# A helical minibinder for a PARP catalytic domain

The starting design is a 67-residue minibinder that lays two helices against its target, a PARP catalytic domain-containing protein from Otophysi fishes.

Target sequence: FIMWAEDDLGPPGVPSLESRSEPAEGKVYRMYHGTSRSAAESIMAHGFSQSADGMLGRGVYLSRDLNKASRYPLNLPENQRVVLRVKVNVGRVKKIDRQGHPLQRSWHDHGYDTAWCPPECGMVPSGLEEDCVWDPNRIQVIDVKPKIQDPYVKI

Starting binder: EEEEEEEELEGEGDSEDTAFLRLYRRAVRSTRRRARRTGSEDAIEHYRRLRRKLARLRAIYRARRQQ

The predicted pose of the binder on its target:
Amino acid sequence: FIMWAEDDLGPPGVPSLESRSEPAEGKVYRMYHGTSRSAAESIMAHGFSQSADGMLGRGVYLSRDLNKASRYPLNLPENQRVVLRVKVNVGRVKKIDRQGHPLQRSWHDHGYDTAWCPPECGMVPSGLEEDCVWDPNRIQVIDVKPKIQDPYVKI
Amino acid sequence: EEEEEEEELEGEGDSEDTAFLRLYRRAVRSTRRRARRTGSEDAIEHYRRLRRKLARLRAIYRARRQQ
């Protein structure tokens, strides 16, 4: 059931970032977005929508880490979660590395296109990195990641 | 290839596999529309890549149903 791996090595020419790496201005990177099946259908038909309220403010929240993305949305059963693989032109990036950072929710008003929260900086309870992209048009869906399911065991 | 997906959906539903293949097919159709609208080589290559992936996924799920 795991015959998908060869085609999921990522698209040629779109690098991923390690969670501790600062994105370079204007570059295109591969990221992930965990969501529901219905939201994924809407995204493919109409594009991403901004979240109105998140720790970094308004924008589209993405993860560089497939494992992190695969756990969202937290309020859905795992079998209803999907992960979209995307590429994103990050534009001008602002690092937000502490709670109460002066630009934590206003980085876009100051000319930035993406906010990046590094791992283990005390902002995200999980300690994982987070990227918030203001303009949904910077994000292009590459595909839908197939889930690798363990053999089904009814307990 | 797309006809095989429809046959699997009409035959016997594994609801999770069926829902995933439907979603992947929507992604393929979206990339085809973009390729036709723009004519760009990047968009055409993206569509072709996803179309090939869909065909392989259909074959994998069909093989699992037939054992």

The binder's first helix lies across a target helix bearing Arg37, Glu41 and Met44, and reaches the loop from Val144 to Pro146. Its second helix meets the target's Ile142, Asp143 and N-terminal region. All structures and binding effects here are computed, not measured. Each candidate carries substitutions in the binder and is compared with the baseline, the best design up to that point.

## Along the first helix

Binder Phe20 rests on target Val144, Lys145 and Pro146, and binder Arg26 on target Glu41. Does F20W+R26K make a weaker binder? Yes, a far weaker one is predicted, with no reliable placement on the target. Tryptophan may be too bulky for the loop, though the lysine could share the blame.

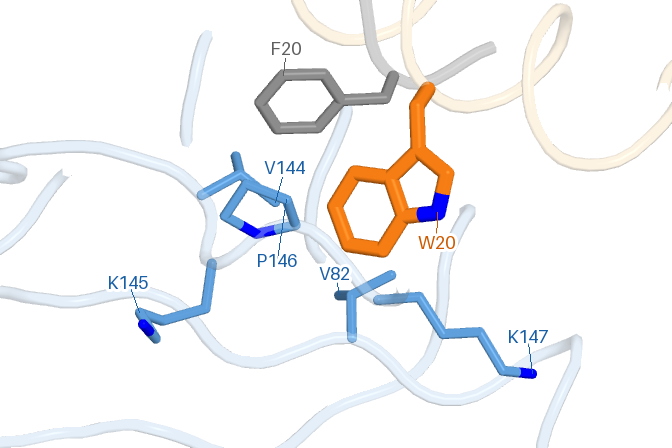
F20W beside target Val144, Lys145 and Pro146, with the old side chain gray, the new one orange and target residues blue. Here and below, any dashes link polar atoms that lie close in one sampled model; the text goes by what most predictions agree on, which may be fewer bonds.

Binder Arg26 touches target Glu41, while binder Ser30 hydrogen-bonds to the backbone of target Met44. With R26M+S30Y, would the complex be more or less stable? More stable, by prediction, so this becomes the baseline. Met26 packs against target Glu41 and Met44, and Tyr30 against Met44 and Val141, also hydrogen-bonding to the latter's backbone. Covering the hydrophobic Met44 probably helps, though neither substitution can be credited alone.

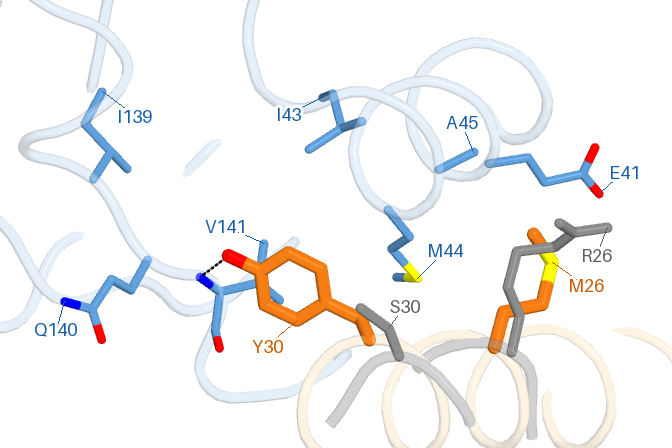
S30Y and R26M near target Glu41, Met44 and Val141.

Binder Leu23 nestles among target Ala40, Glu41, Met44, Val82 and Val144, and binder Lys53 now touches target Leu9. How does L23F+K53R affect recognition? Predicted recognition suffers badly, and no convincing complex emerges. A rigid ring may not fit a hollow that suits leucine, although the arginine's effect is unknown.

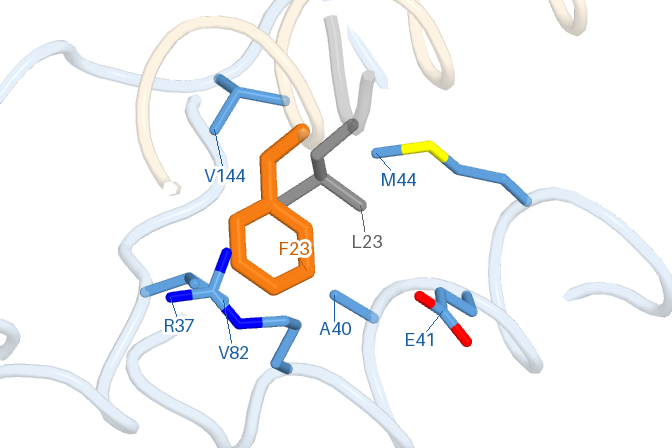
L23F laid onto the baseline pose, among target Ala40, Met44, Val82 and Val144.

Binder Phe20 covers the target's Val144 loop, and binder Arg33 hydrogen-bonds to the backbone of target Met44. Does F20L+R33P leave binding intact? No, it is predicted to impair binding severely, leaving the placement uncertain. Leucine lacks the ring's flat face, and proline, having no backbone NH, tends to disrupt helices. Either could be responsible.

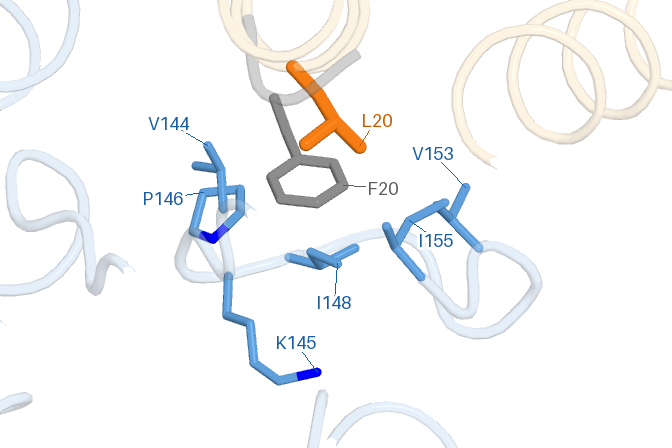
F20L beside target Val144, Lys145 and Pro146.

## Across the two helices

Binder Arg34 packs against and hydrogen-bonds to target Gln140, while binder Lys53 touches target Leu9. What is the binding outcome of R34Y+K53P? Impaired binding is predicted. Tyr34 keeps both interactions, but Pro53 finds no lasting partner, and the binder shifts, loosening its hold on target Lys145 and Met44. Proline in the middle of the second helix is the likelier cause.

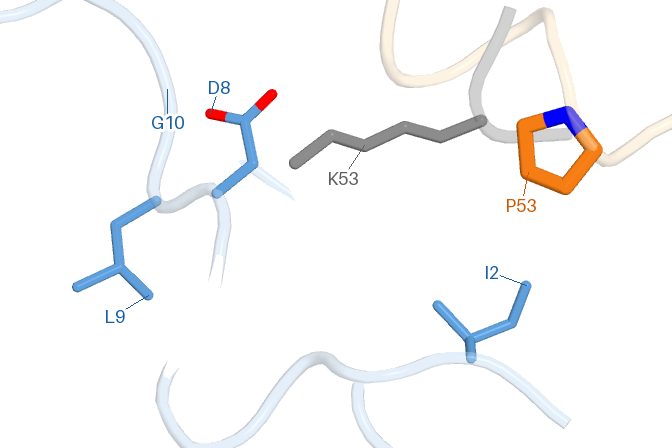
K53P near target Asp8, Leu9 and Gly10.

Binder Arg33 bonds to the backbone of target Met44, and binder Arg49 grazes target Gly10 through Pro12. Does R33M+R49P weaken binding? Yes, greatly, according to the prediction. Neither new residue keeps a steady contact, and the binder moves, losing the bond from its His46 to the backbone of target Ile142. Methionine cannot replace arginine's hydrogen bond, and proline may distort the second helix.

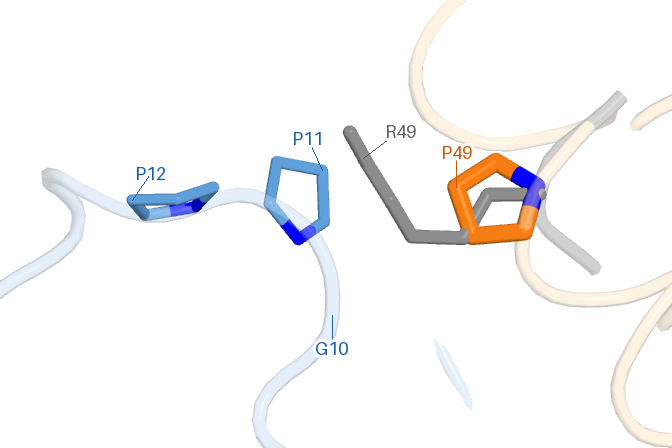
R49P beside target Gly10, Pro11 and Pro12.

Binder Leu50 lies against target Asp143, and binder Arg64 brushes target Ile148. Would L50Y+R64W make the complex more or less stable? Much less stable in the model, which finds no dependable pose. The contacts do not reveal which aromatic residue is at fault.

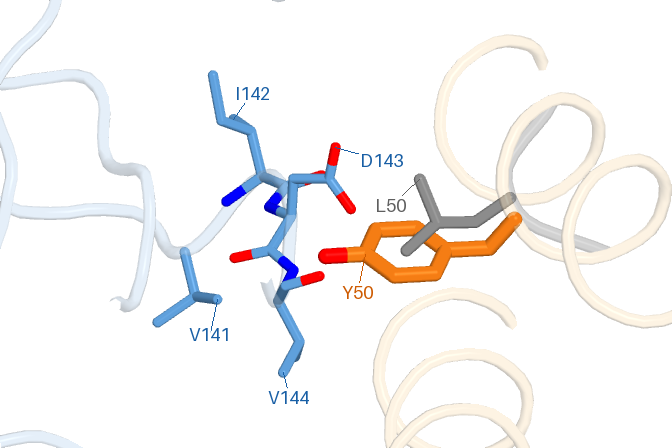
L50Y near target Val141 through Val144.

Binder Arg34 bonds to target Gln140, and binder Leu50 meets target Asp143. What does R34L+L50I do to recognition? Predicted recognition improves, and this candidate becomes the baseline. Both new residues pack against the same partners, although the Gln140 hydrogen bond is gone. Binder Leu57 and Ile60 also reach target Ile155 and Val153, respectively, so extra hydrophobic contact farther along the helix may explain the gain.

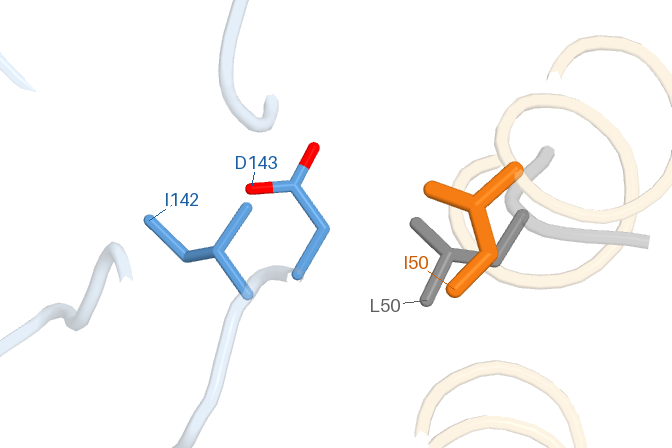
L50I beside target Ile142 and Asp143.

Binder Met26 covers target Glu41 and Met44, and binder Leu34 touches target Gln140. Does M26R+L34R, which restores both original arginines, leave binding intact? No, predicted binding weakens. Yet Arg26 keeps the same partners, Arg34 regains its hydrogen bond, and binder Tyr24 adds one to target Asp143. These contacts do not explain the loss, but an uncharged side chain seems preferable at one or both positions.

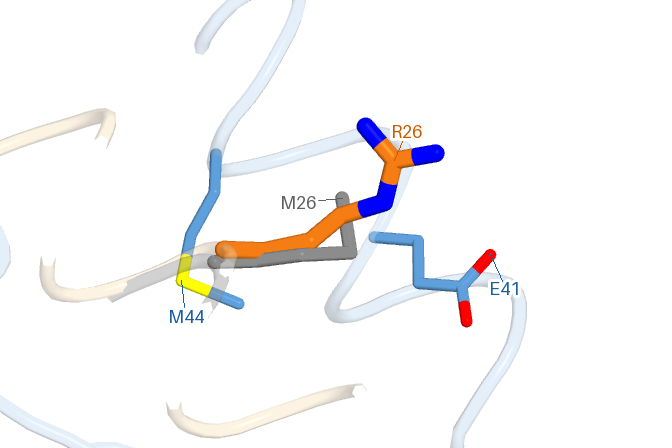
M26R beside target Glu41 and Met44.

## Between the target helix and the Val144 loop

Binder Leu23 occupies the hollow between target Met44 and Val144, while binder Tyr61 bonds to the backbone of target Lys147. How does binding fare with L23N+Y61K? It is predicted to be severely impaired, with no trustworthy pose. Asparagine would put a polar amide among largely nonpolar neighbours, and losing the tyrosine may add to the cost.

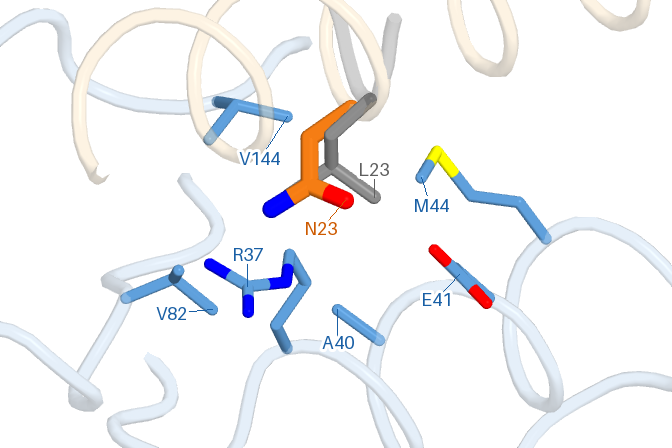
L23N laid onto the baseline pose, near target Ala40, Met44, Val82 and Val144.

Binder Leu23 fills that hollow, and binder Tyr30 contacts target Met44 and Val141. Does L23H+Y30S give a weaker binder? Yes, the prediction is far weaker, and the binder cannot be placed reliably. Histidine is both more polar and differently shaped than leucine, while serine gives up the tyrosine's broad packing surface. Both could contribute.

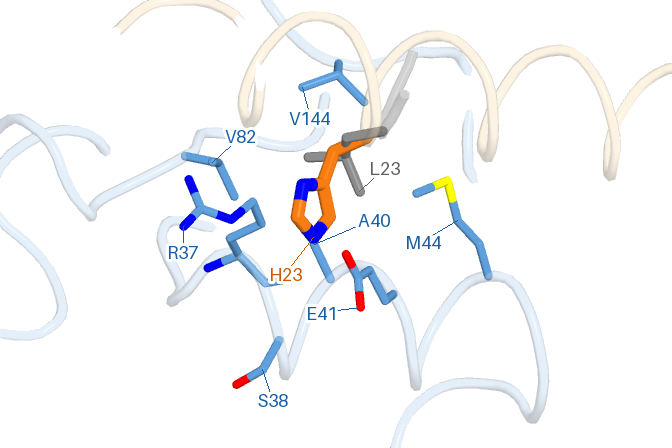
L23H laid onto the baseline pose, near target Glu41, Met44, Val82 and Val144.

Binder Glu16 skims target Asn79 and Lys147, and binder Ala27 lightly touches target Met44, Asp143 and Val144. Is the complex more or less stable with E16K+A27E? Its computed stability falls sharply. Lys16 has no steady partner. Glu27 bonds to the backbone of target Val144 but brings negative charge close to Asp143, and binder Phe20 and Leu23 lose contacts as the pose shifts. Crowding and repulsion at position 27 are plausible causes.

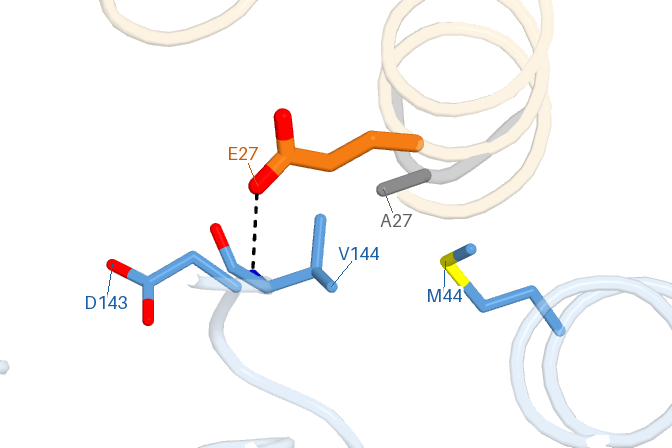
A27E beside target Met44, Asp143 and Val144.

Binder Ala19 touches target Arg37, and binder Phe20 spans target Val144 through Pro146. What happens to recognition with A19I+F20V? It suffers greatly in the prediction. Ile19 still meets target Arg37, but Val20 reaches only Pro146. The binder shifts and loses its contacts with target Val153 and Ile155. Valine is probably too short to cover the loop.

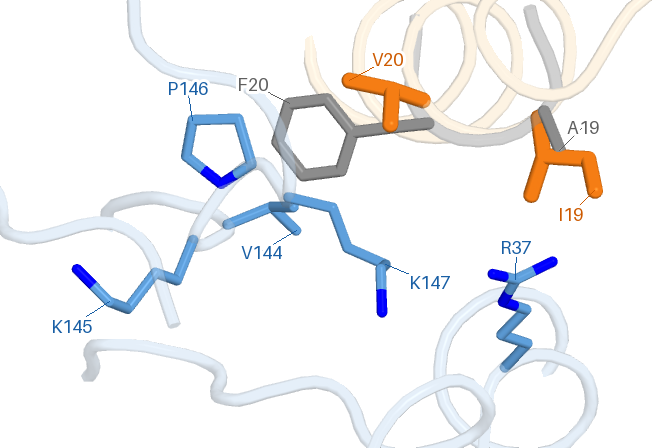
F20V and A19I near target Arg37, Val144, Lys145 and Pro146.

## Around target Met44 and Asp143

Binder Ala19 rests on target Arg37, and binder Ile50 on target Asp143. Does A19Y+I50W leave binding intact? Yes, and it is predicted to improve it, making this the baseline. Tyr19 packs against target Arg37, Glu41 and Val82 and bonds to the backbone of Arg37. Trp50 spreads over target Met44 and Val141 through Asp143, bonding to the backbone of Val141.

The pose shifts: binder Tyr30 gives up that bond, and binder Glu16 and Arg22 form salt bridges with target Arg37 and Glu41, respectively. Both new rings combine broad packing with hydrogen bonding, which likely helps. Bulk at position 50 is therefore an unlikely explanation, by itself, for the result with L50Y+R64W.

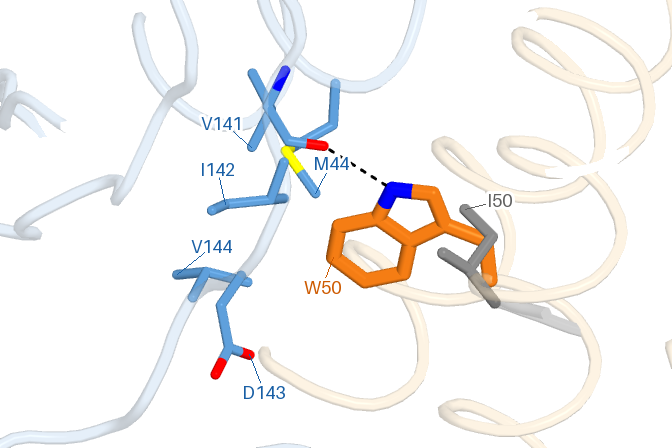
I50W near target Met44 and Val141 through Val144, with the old binder laid onto the new pose.

Binder Leu23 still contacts target Ala40, Glu41, Met44 and Val144, while binder Tyr30 now lies along target Ala45 through Gly47, bonding to the backbone of target His46. What is the outcome of L23E+Y30E? Severely impaired binding is predicted, without a credible pose. Glu23 would bury a charge beside the like-charged target Glu41, and Glu30 removes an aromatic surface.

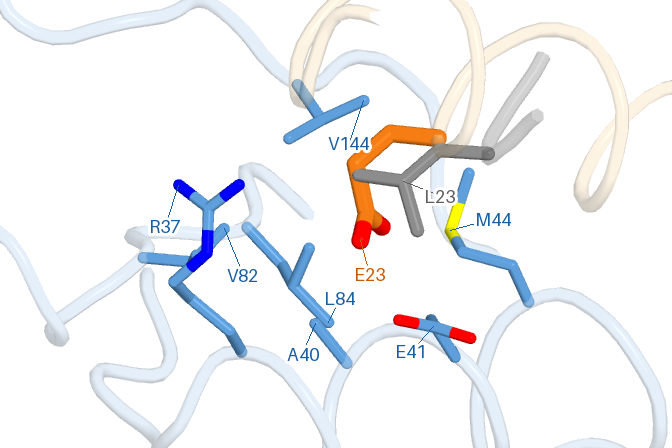
L23E laid onto the baseline pose, near target Glu41, Met44, Val82 and Val144.

Binder Arg52 has no steady partner, whereas binder Lys53 now forms a salt bridge with target Asp143 and bonds to the backbone of target Ile142. Does R52K+K53P weaken binding? Yes, weaker binding is predicted. Neither new residue holds a contact, and binder Leu23 loses touch with target Val144. The proline probably costs both the lysine's interactions and some helix regularity.

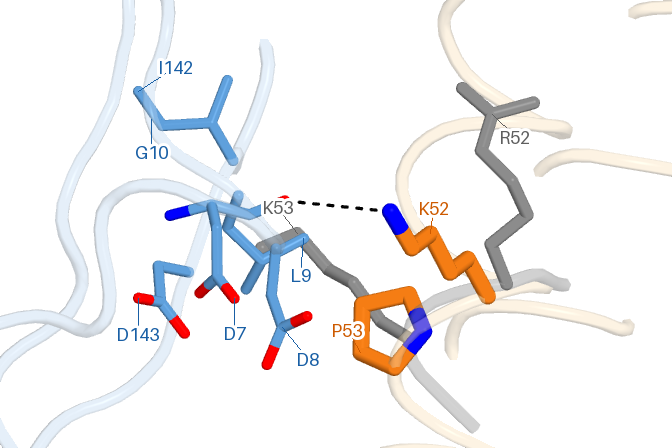
K53P and R52K near target Asp7 through Gly10, Ile142 and Asp143.

## What the target wants

The best design is the A19Y+I50W candidate, which differs from the start by A19Y+R26M+S30Y+R34L+L50W. It is predicted to bind far better, with a confidently modelled interface.

Final binder: EEEEEEEELEGEGDSEDTYFLRLYRMAVRYTRRLARRTGSEDAIEHYRRWRRKLARLRAIYRARRQQ

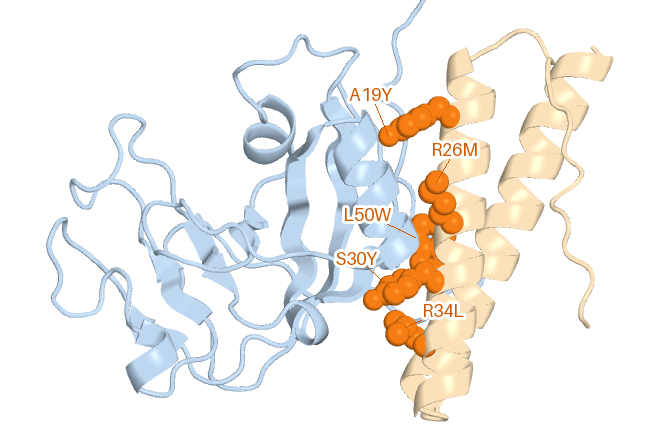
The final complex, with the target pale blue, the binder pale orange and side chains that differ from the start as orange spheres.

Because substitutions came in pairs, single-position preferences are inferences. The predictions favor keeping binder Phe20 on the target's Val144 loop and binder Leu23 between target Met44 and Val144. Every candidate replacing either fared far worse.

Around these, they favor binder Met26 over target Met44, uncharged leucine at binder position 34, and aromatic residues that also hydrogen-bond to the target's backbone: Tyr19 at Arg37, Tyr30 at His46 and Trp50 at Val141. Complementary charges complete the interface, with binder Glu16, Arg22, Asp42 and Lys53 facing target Arg37, Glu41, Lys87 and Asp143, respectively.

The predictions argue against proline within the binder's helices, polar or ring-shaped side chains at position 23, and an acidic residue at position 27, next to target Asp143.